# Nanobody substitutions at an acidic loop of a bacterial alkylphosphonate uptake protein

An aspartate in an acidic loop marks one side of the site studied here on a bacterial alkylphosphonate uptake protein. Beside it lie strands bearing leucine and valine, and then loops containing lysine and glycine. The binder is a nanobody of 125 residues. All structures and binding effects described here are computed, and none has been measured.

Target sequence: MIVKDSNGTALADGDSVLVIKDLKVKGTSVTLKRGTLCKNIRLTDDEELIECNVEKVKGLVLRTEFLKKA

Starting nanobody: QVQLQESGGGLVQAGGSLRLSCAASGGTLSTYAMGWFRQAPGKEREFVAASLRKGSTTYYADSVRGRFTISRDNAKNTVYLEMNSLKPEDTAVYYCAAADPYNVNLFIPNAYDFWGQGTQVTVSS

Predicted complex (target, then binder):
Amino acid sequence: MIVKDSNGTALADGDSVLVIKDLKVKGTSVTLKRGTLCKNIRLTDDEELIECNVEKVKGLVLRTEFLKKA
Amino acid sequence: QVQLQESGGGLVQAGGSLRLSCAASGGTLSTYAMGWFRQAPGKEREFVAASLRKGSTTYYADSVRGRFTISRDNAKNTVYLEMNSLKPEDTAVYYCAAADPYNVNLFIPNAYDFWGQGTQVTVSS
């Protein structure tokens, strides 16, 4: 299984990604703005999902179609 | 709409074990992240464990890591919480919950859209 960003670029644990559109984090008041850098991602068992911590939000699960490798 | 039903709670001595089950109907668990939360009297509902929809990516609260195991059987449309080495501090109502896994913090109750009614776990000293 290969996890890919929105451009088809392979992702790996420890990569950084940029958010390509504003994303409301469900259950919080946080919106990740387009261009937000998410460092040190962790791949999941799901090719559509990665996990990262962004500033004060831990355990954030993001859809890879809204991300690009930095 | 998915409906969730917990079972397996009860009274157990400290050091004992219980296995909670959460059966889903009206939808398939394979599309959801699943979480277990617990609530002791007078406290807010707190995160215990979560499983992404394929089942091998899991998360645990520090207070239960190494003692509790979340698992799922998508063919049986059921998620489980195996609880070992139980302590009186684990006494709570345990809730199963489901969330769409996109752009979500799995550690907070507000991320979850569907909830079971809860099952009481009481750990005596």
């Amino acid at each position: 299984m290969i996890v890919k960003d929105s451009n088809g670029t392979a992702l790996a644990d420890g990569d950084s990604v940029l958010v390509i559109k504003d994303l409301k984090v469900k259950g919080t008041s946080v919106t990740l703005k387009r261009g937000t850098l998410c460092k040190n991602i962790r791949l999941t068992d799901d090719e559509e999902l990665i996990e990262c911590n962004v500033e004060k939000v831990k355990g954030l699960v993001l859809r890879t179609e809204f991300l690009k490798k930095a | 709409q998915v409906q969730l039903q917990e079972s397996g709670g009860g009274l157990v001595q400290a050091g004992g074990s219980l296995r909670l089950s959460c059966a889903a109907s009206g939808g398939t668990l394979s599309t959801y992240a699943m979480g277990w939360f617990r609530q002791a009297p007078g406290k807010e509902r707190e995160f215990v464990a979560a499983s992404l929809r394929k089942g091998s990516t899991t998360y645990y609260a520090d207070s239960v890591r190494g003692r509790f195991t979340i698992s799922r059987d998508n063919a049986k449309n059921t998620v489980y919480l195996e609880m070992n080495s139980l302590k009186p501090e684990d006494t709570a109502v345990y809730y199963c919950a489901a969330a769409d896994p996109y752009n979500v913090n799995l550690f907070i109750p507000n991320a979850y859209d569907f909830w079971g009614q809860g099952t009481q776990v009481t750990v005596s000293s």

Residues are numbered sequentially along each chain, without an antibody numbering scheme. In the starting model, the binder's CDR2 loop meets the aspartate, target D45, and its neighbours. CDR3 reaches across target L49 and V61 to the loops carrying K26 and G59. Each step alters the reference, meaning the best design so far, and is compared with it.

## Step 1: S56G

Binder S56, in CDR2, packs against target D45 and hydrogen-bonds to it through both side chain and backbone. With S56G, predicted affinity is retained, and the reference stays as it is. Glycine keeps the backbone bond, while binder Y102 loses its hydrogen bond to target E48. The serine hydroxyl appears dispensable.

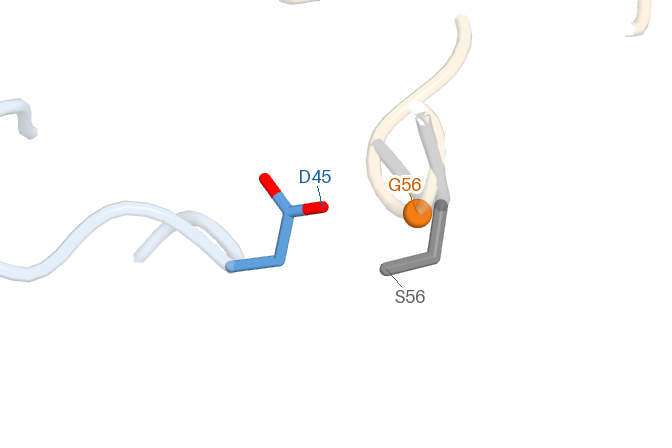
S56G beside target D45, with the old side chain gray, the new one orange and target residues blue. Dashes in these pictures mark polar contacts in a single prediction; the text follows the consensus of the predictions, so the two can differ.

## Step 2: P101Y

Binder P101, in CDR3, rests on target L49. The P101Y complex is predicted to bind less tightly than the reference. Tyrosine still touches L49, but neighbouring Y102 loses its contacts with target E48 and L49, suggesting that a second aromatic ring crowds this part of the loop.

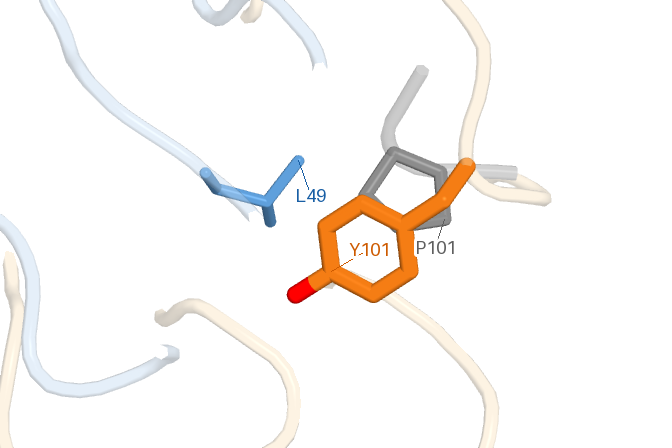
P101Y with target L49.

## Step 3: S56G/F107Y

The removal of the serine beside target D45 is now paired with a substitution at binder F107, which lies against target K58 and G59. The binder with S56G/F107Y is expected to outbind the reference and takes its place. G56 keeps the backbone bond to D45, Y107 packs on G59 alone, and binder Y102 again loses its bond to target E48. Since S56G alone is neutral, the gain probably comes from the tyrosine, although no new contact explains it.

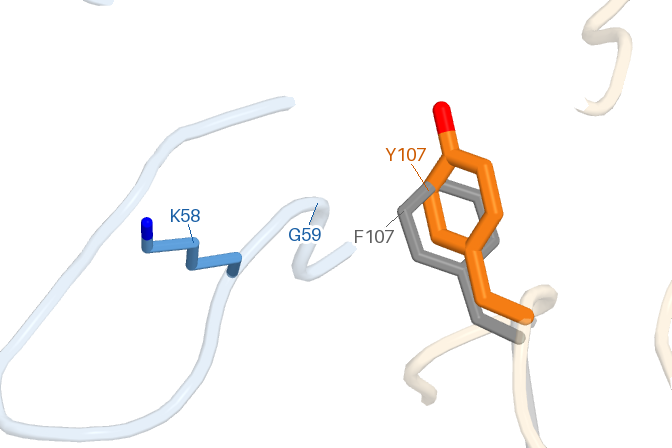
F107Y with target K58 and G59.

## Step 4: Y102W

Binder Y102, in CDR3, packs against target L49 and R63. The predicted effect of Y102W on affinity is detrimental. Tryptophan touches the same residues, and binder I108 gains contact with target G27. The contacts do not account for the loss, though the larger ring may fit less comfortably.

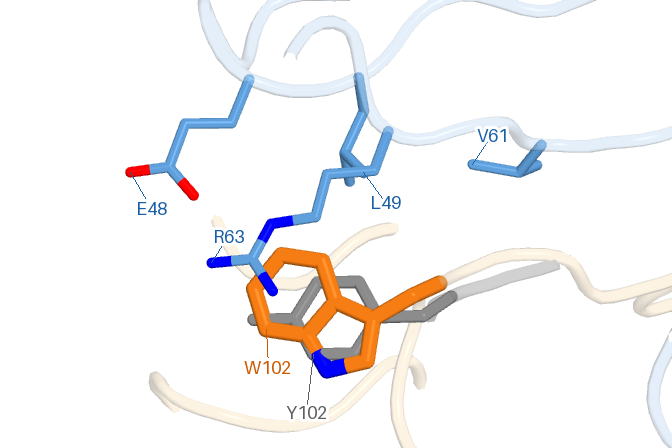
Y102W among target E48, L49, V61 and R63.

## Step 5: K54G

In the reference, binder K54 of CDR2 lies along target D45 and D46 and forms a salt bridge with E47. The K54G substitution reduces predicted affinity. Glycine only grazes D45, so the likely cost is the loss of both packing and a positive charge suited to this acidic loop.

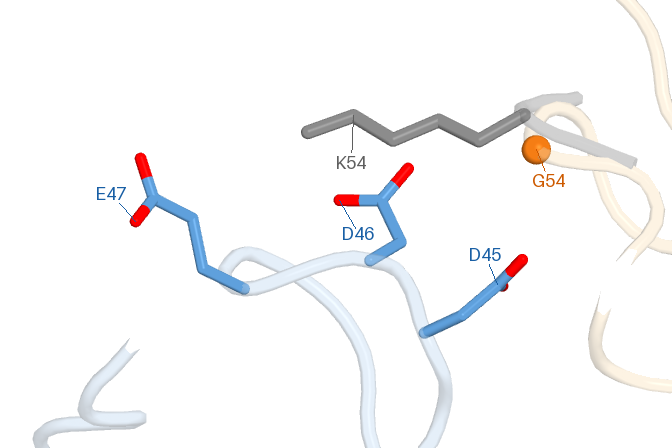
K54G beside target D45, D46 and E47.

## Step 6: L106I

Binder L106, in CDR3, makes a hydrophobic contact with target V61. With L106I, computed affinity falls below that of the reference. Isoleucine gives up that contact and forms a backbone-to-backbone hydrogen bond with target G59. Branching closer to the main chain may suit this surface less well than the shape of leucine.

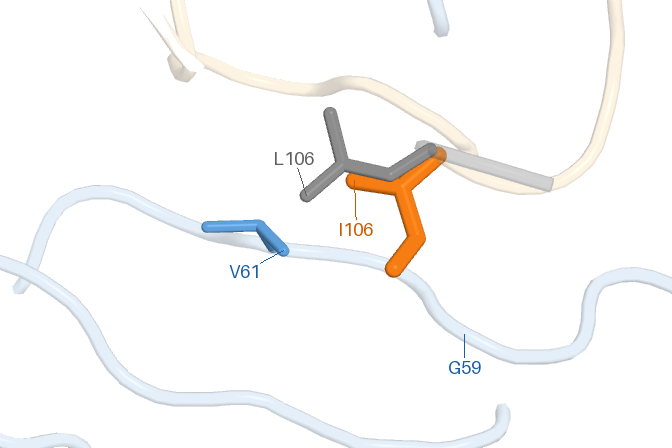
L106I with target G59 and V61.

## Step 7: N105W

Binder N105, in CDR3, sits against target V57. The N105W complex is predicted to bind about as tightly as the reference, which is kept. Tryptophan packs on target T28 and V57 and hydrogen-bonds to the K58 backbone. Binder Y102, N103 and I108 also gain contacts, while L106 leaves target V61. The position evidently has room for bulk, but the added contacts bring no net advantage.

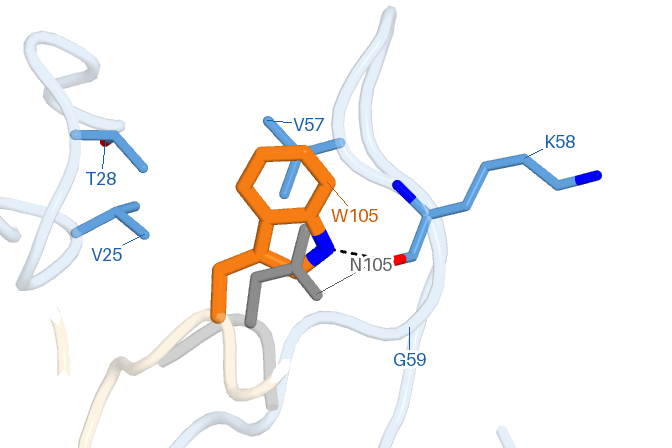
N105W among target V25, T28, V57, K58 and G59.

## Step 8: Y102F

Binder Y102 lies on target L49 and R63, with no hydrogen bond to E48 in this reference. The binder with Y102F is expected to roughly match the reference and is not carried forward. Phenylalanine preserves the packing, and binder N103 gains a bond to the target R63 backbone. Together with Y102W, this suggests that ring size matters more than the hydroxyl.

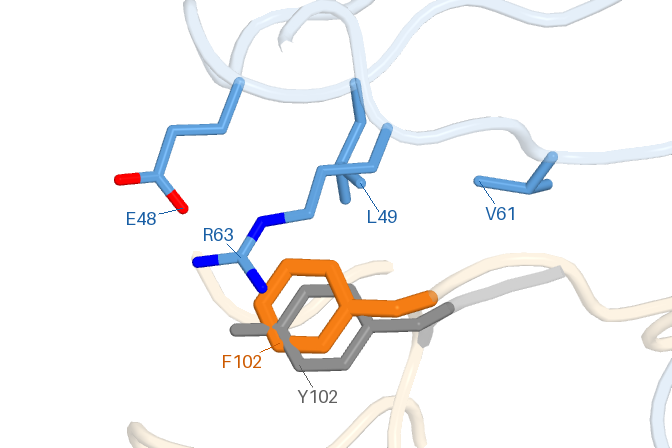
Y102F among target E48, L49, V61 and R63.

## Step 9: L106W

This step returns to binder L106 and its contact with target V61. The predicted effect of L106W is strongly detrimental. Tryptophan packs on target G59 and bonds to its backbone, while binder Y107 loses G59 and bonds to the K58 backbone instead. The large ring seems to displace its neighbour and, like isoleucine, fails to keep the V61 contact.

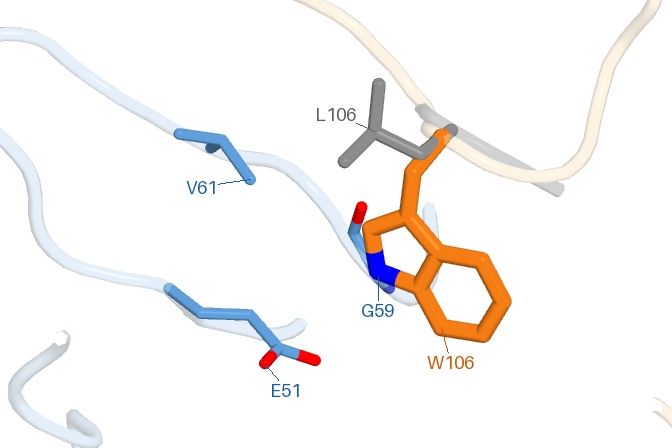
L106W with target E51, G59 and V61.

## Step 10: T57G

Binder T57, in CDR2, packs on target T44 and hydrogen-bonds to both the backbone and side chain of D45. The T57G substitution sharply reduces predicted affinity. Glycine scarcely reaches D45, and binder Y102 loses contact with target L49. Threonine probably anchors the loop by offering a hydroxyl for bonding and a methyl group for packing.

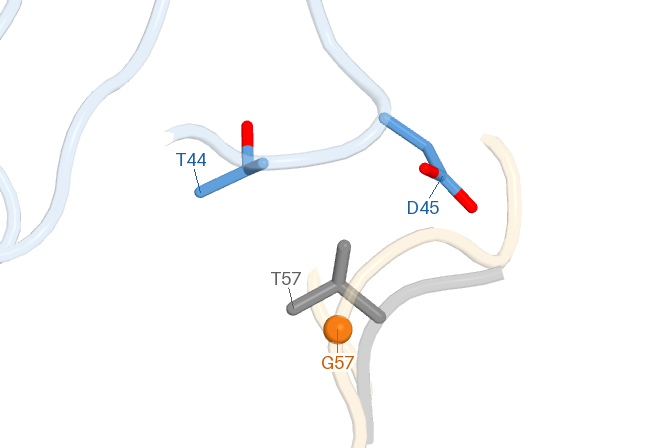
T57G with target T44 and D45.

## Step 11: L52R

Binder L52, in CDR2, nestles against target T44 and V61. With L52R, predicted affinity drops far below that of the reference. The model cannot place this variant reliably, so its contacts cannot be interpreted. A long, charged side chain is plausibly a poor fit for this partly nonpolar spot, despite the acidic residues nearby.

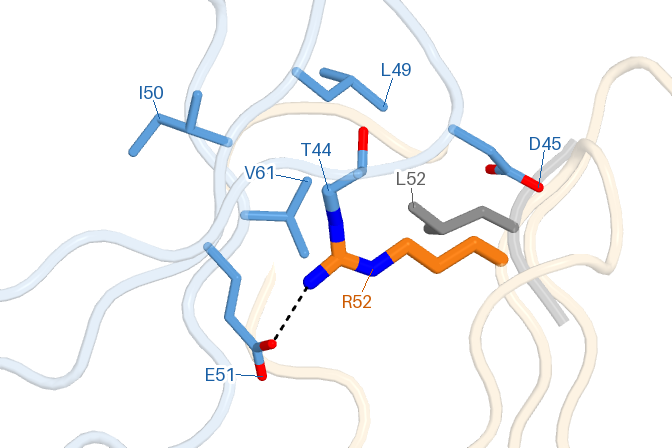
L52R among target T44, D45, L49, I50, E51 and V61.

## Step 12: L52Q/G56E

Binder L52 touches target T44 and V61, and G56 bonds to target D45 through its backbone. The L52Q/G56E complex is predicted to bind far less tightly than the reference. Q52 packs on target L49 instead, and E56 keeps the backbone bond while packing on D45. Binder L106 and Y107 lose their contacts with target V61 and G59, respectively. Either a polar replacement for leucine or a negative charge beside D45 could be responsible.

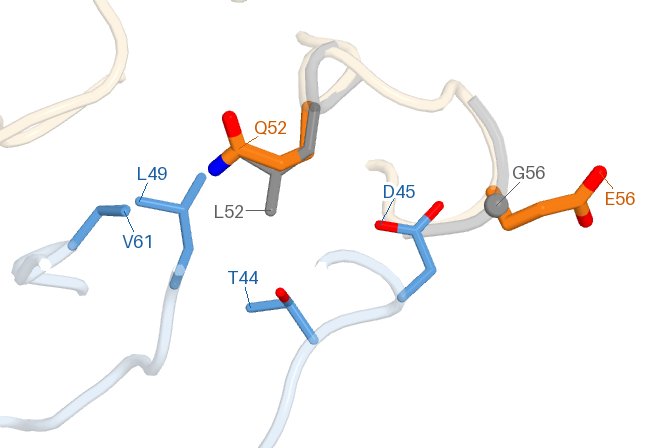
L52Q/G56E with target T44, D45, L49 and V61.

## Step 13: Y107V

Binder Y107 lies over target G59. The binder with Y107V is expected to underperform the reference. Valine makes no lasting contact with the target, although binder L52 gains one with target L49. A flat ring can cover the backbone that a glycine leaves exposed, whereas valine is probably too short.

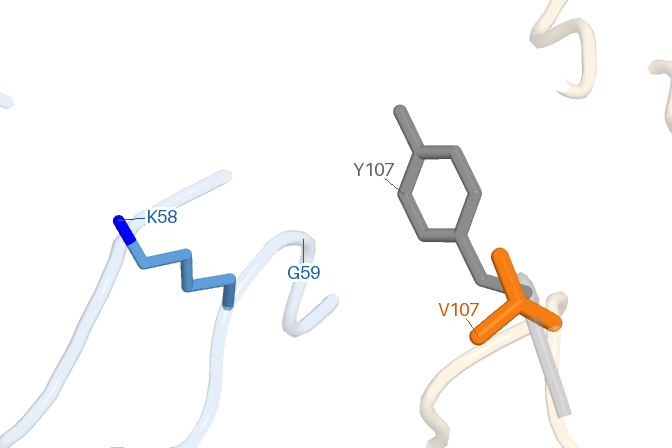
Y107V with target K58 and G59.

## Step 14: P101L

Binder P101 still rests on target L49. The predicted effect of P101L is beneficial, and this variant becomes the reference. Leucine keeps the L49 contact and bonds through its backbone to target R63, while binder N103 gains a bond to the target K24 backbone. In exchange, binder Y102 leaves L49, N103 and L106 lose their contacts with target V61, and binder R53 approaches the similarly charged R63. Replacing proline may free the backbone, with leucine avoiding the bulk of the tyrosine tried earlier.

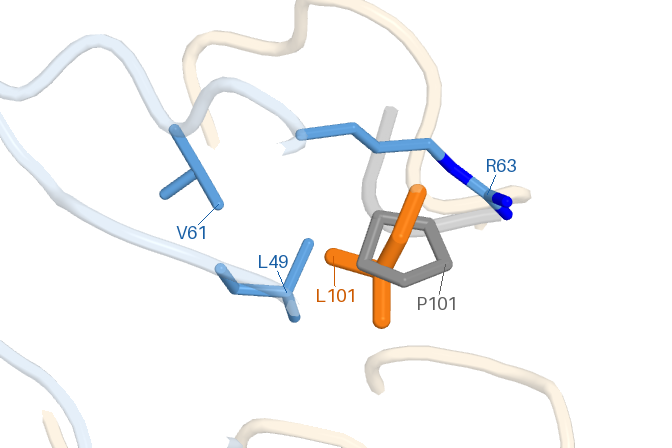
P101L with target L49, V61 and R63.

## Step 15: L101M/N105Q

Binder L101 contacts target L49 and R63, while N105 packs on target V57. The L101M/N105Q pair greatly reduces predicted affinity. Both residues keep those contacts, with M101 also reaching target V61 and Q105 bonding to the K58 backbone. Binder D100 gains a salt bridge with target K26 and L106 regains V61, but N103 loses its bond to K24. These contacts do not explain so large a drop, and neither substitution can be singled out.

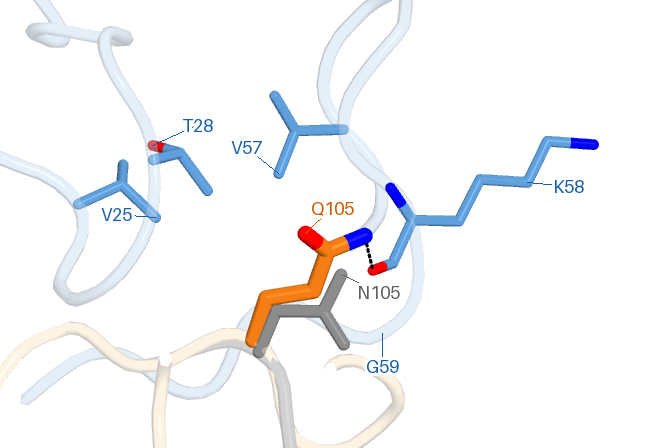
N105Q among target V25, T28, V57, K58 and G59.

## Step 16: L52N/I108L

Binder L52 now packs only on target T44, and I108, in CDR3, brushes target K26, G27 and T28. With L52N/I108L, computed affinity is greatly diminished. N52 trades the packing for a hydrogen bond to target D45, and L108 only skims T28. The effects are not separated, but I108 is peripheral and the other polar replacements of L52 also accompany large losses, making L52N the likelier cause.

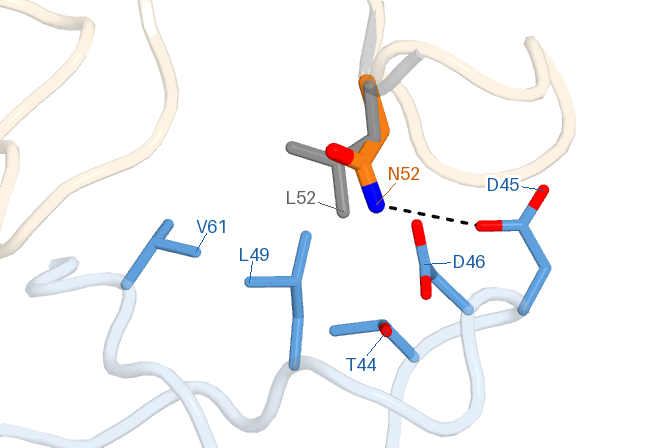
L52N among target T44, D45, D46, L49 and V61.

## Step 17: N105S

Binder N105 remains against target V57. The N105S complex is predicted to bind more tightly than the reference and replaces it. Serine gives up V57 and hydrogen-bonds to the target K58 backbone, while binder Y107 gains packing on K58. Tryptophan and glutamine also bond to that backbone in variants that bring no improvement, so the bond alone is an insufficient explanation. The smaller side chain may let the two loops settle together.

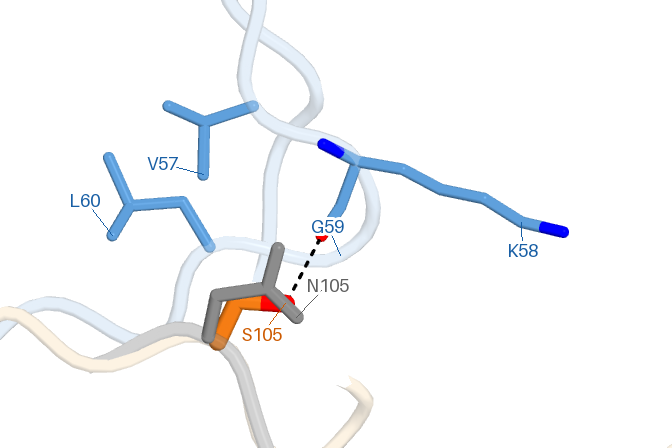
N105S with target V57, K58, G59 and L60.

## Step 18: G55H

Binder G55, in CDR2, makes only glancing contact with target D45. The binder with G55H is expected to underperform the reference. Histidine bonds to D45 through its backbone, and binder L106 regains target V61. These gains leave the loss unexplained, although the loop may favor a conformation that glycine adopts more easily.

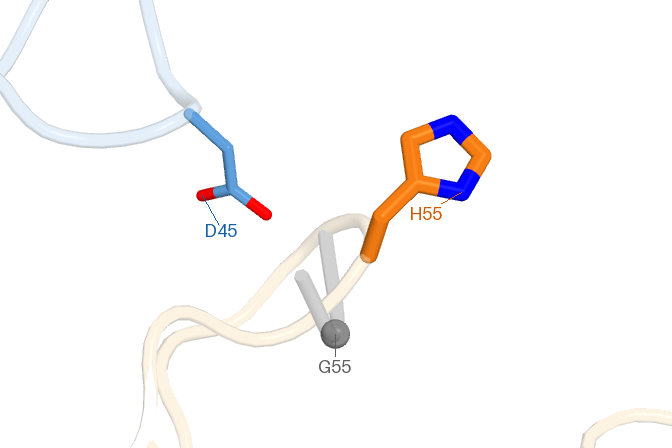
G55H with target D45.

## The resulting design

The best design overall carries S56G/P101L/N105S/F107Y. It is predicted to bind far better than the starting nanobody, and its interface is modelled with confidence.

Final nanobody: QVQLQESGGGLVQAGGSLRLSCAASGGTLSTYAMGWFRQAPGKEREFVAASLRKGGTTYYADSVRGRFTISRDNAKNTVYLEMNSLKPEDTAVYYCAAADLYNVSLYIPNAYDFWGQGTQVTVSS

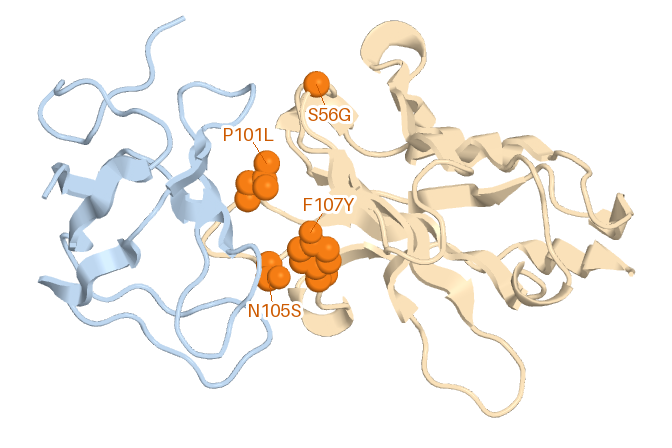
The final complex, with the target pale blue, the binder pale orange and side chains that differ from the start as orange spheres.

## What this target wants from a binder

At the acidic loop, the predictions favor threonine at binder position 57 to engage target T44 and D45, nonpolar leucine at 52 and lysine at 54. Glycine is preferred to histidine at 55 and is sufficient at 56. Binder R53 forms salt bridges with target D46 and E48, and D113 with target K26, while N103 and V104 bond to the target backbone. These last four positions are never varied, so their importance is inferred from contacts alone.

In CDR3, the predictions favor leucine at 101 against target L49, tyrosine or phenylalanine at 102 against R63, serine at 105 beside the K58 backbone, leucine at 106, and tyrosine at 107 over K58 and G59. They disfavor polar or charged residues at 52, removal of the side chain at 54 or 57, tyrosine at 101, tryptophan at 102 or 106, isoleucine at 106 and valine at 107. Side chains that fit the local shape and polarity appear to serve predicted affinity better than those that merely add contacts.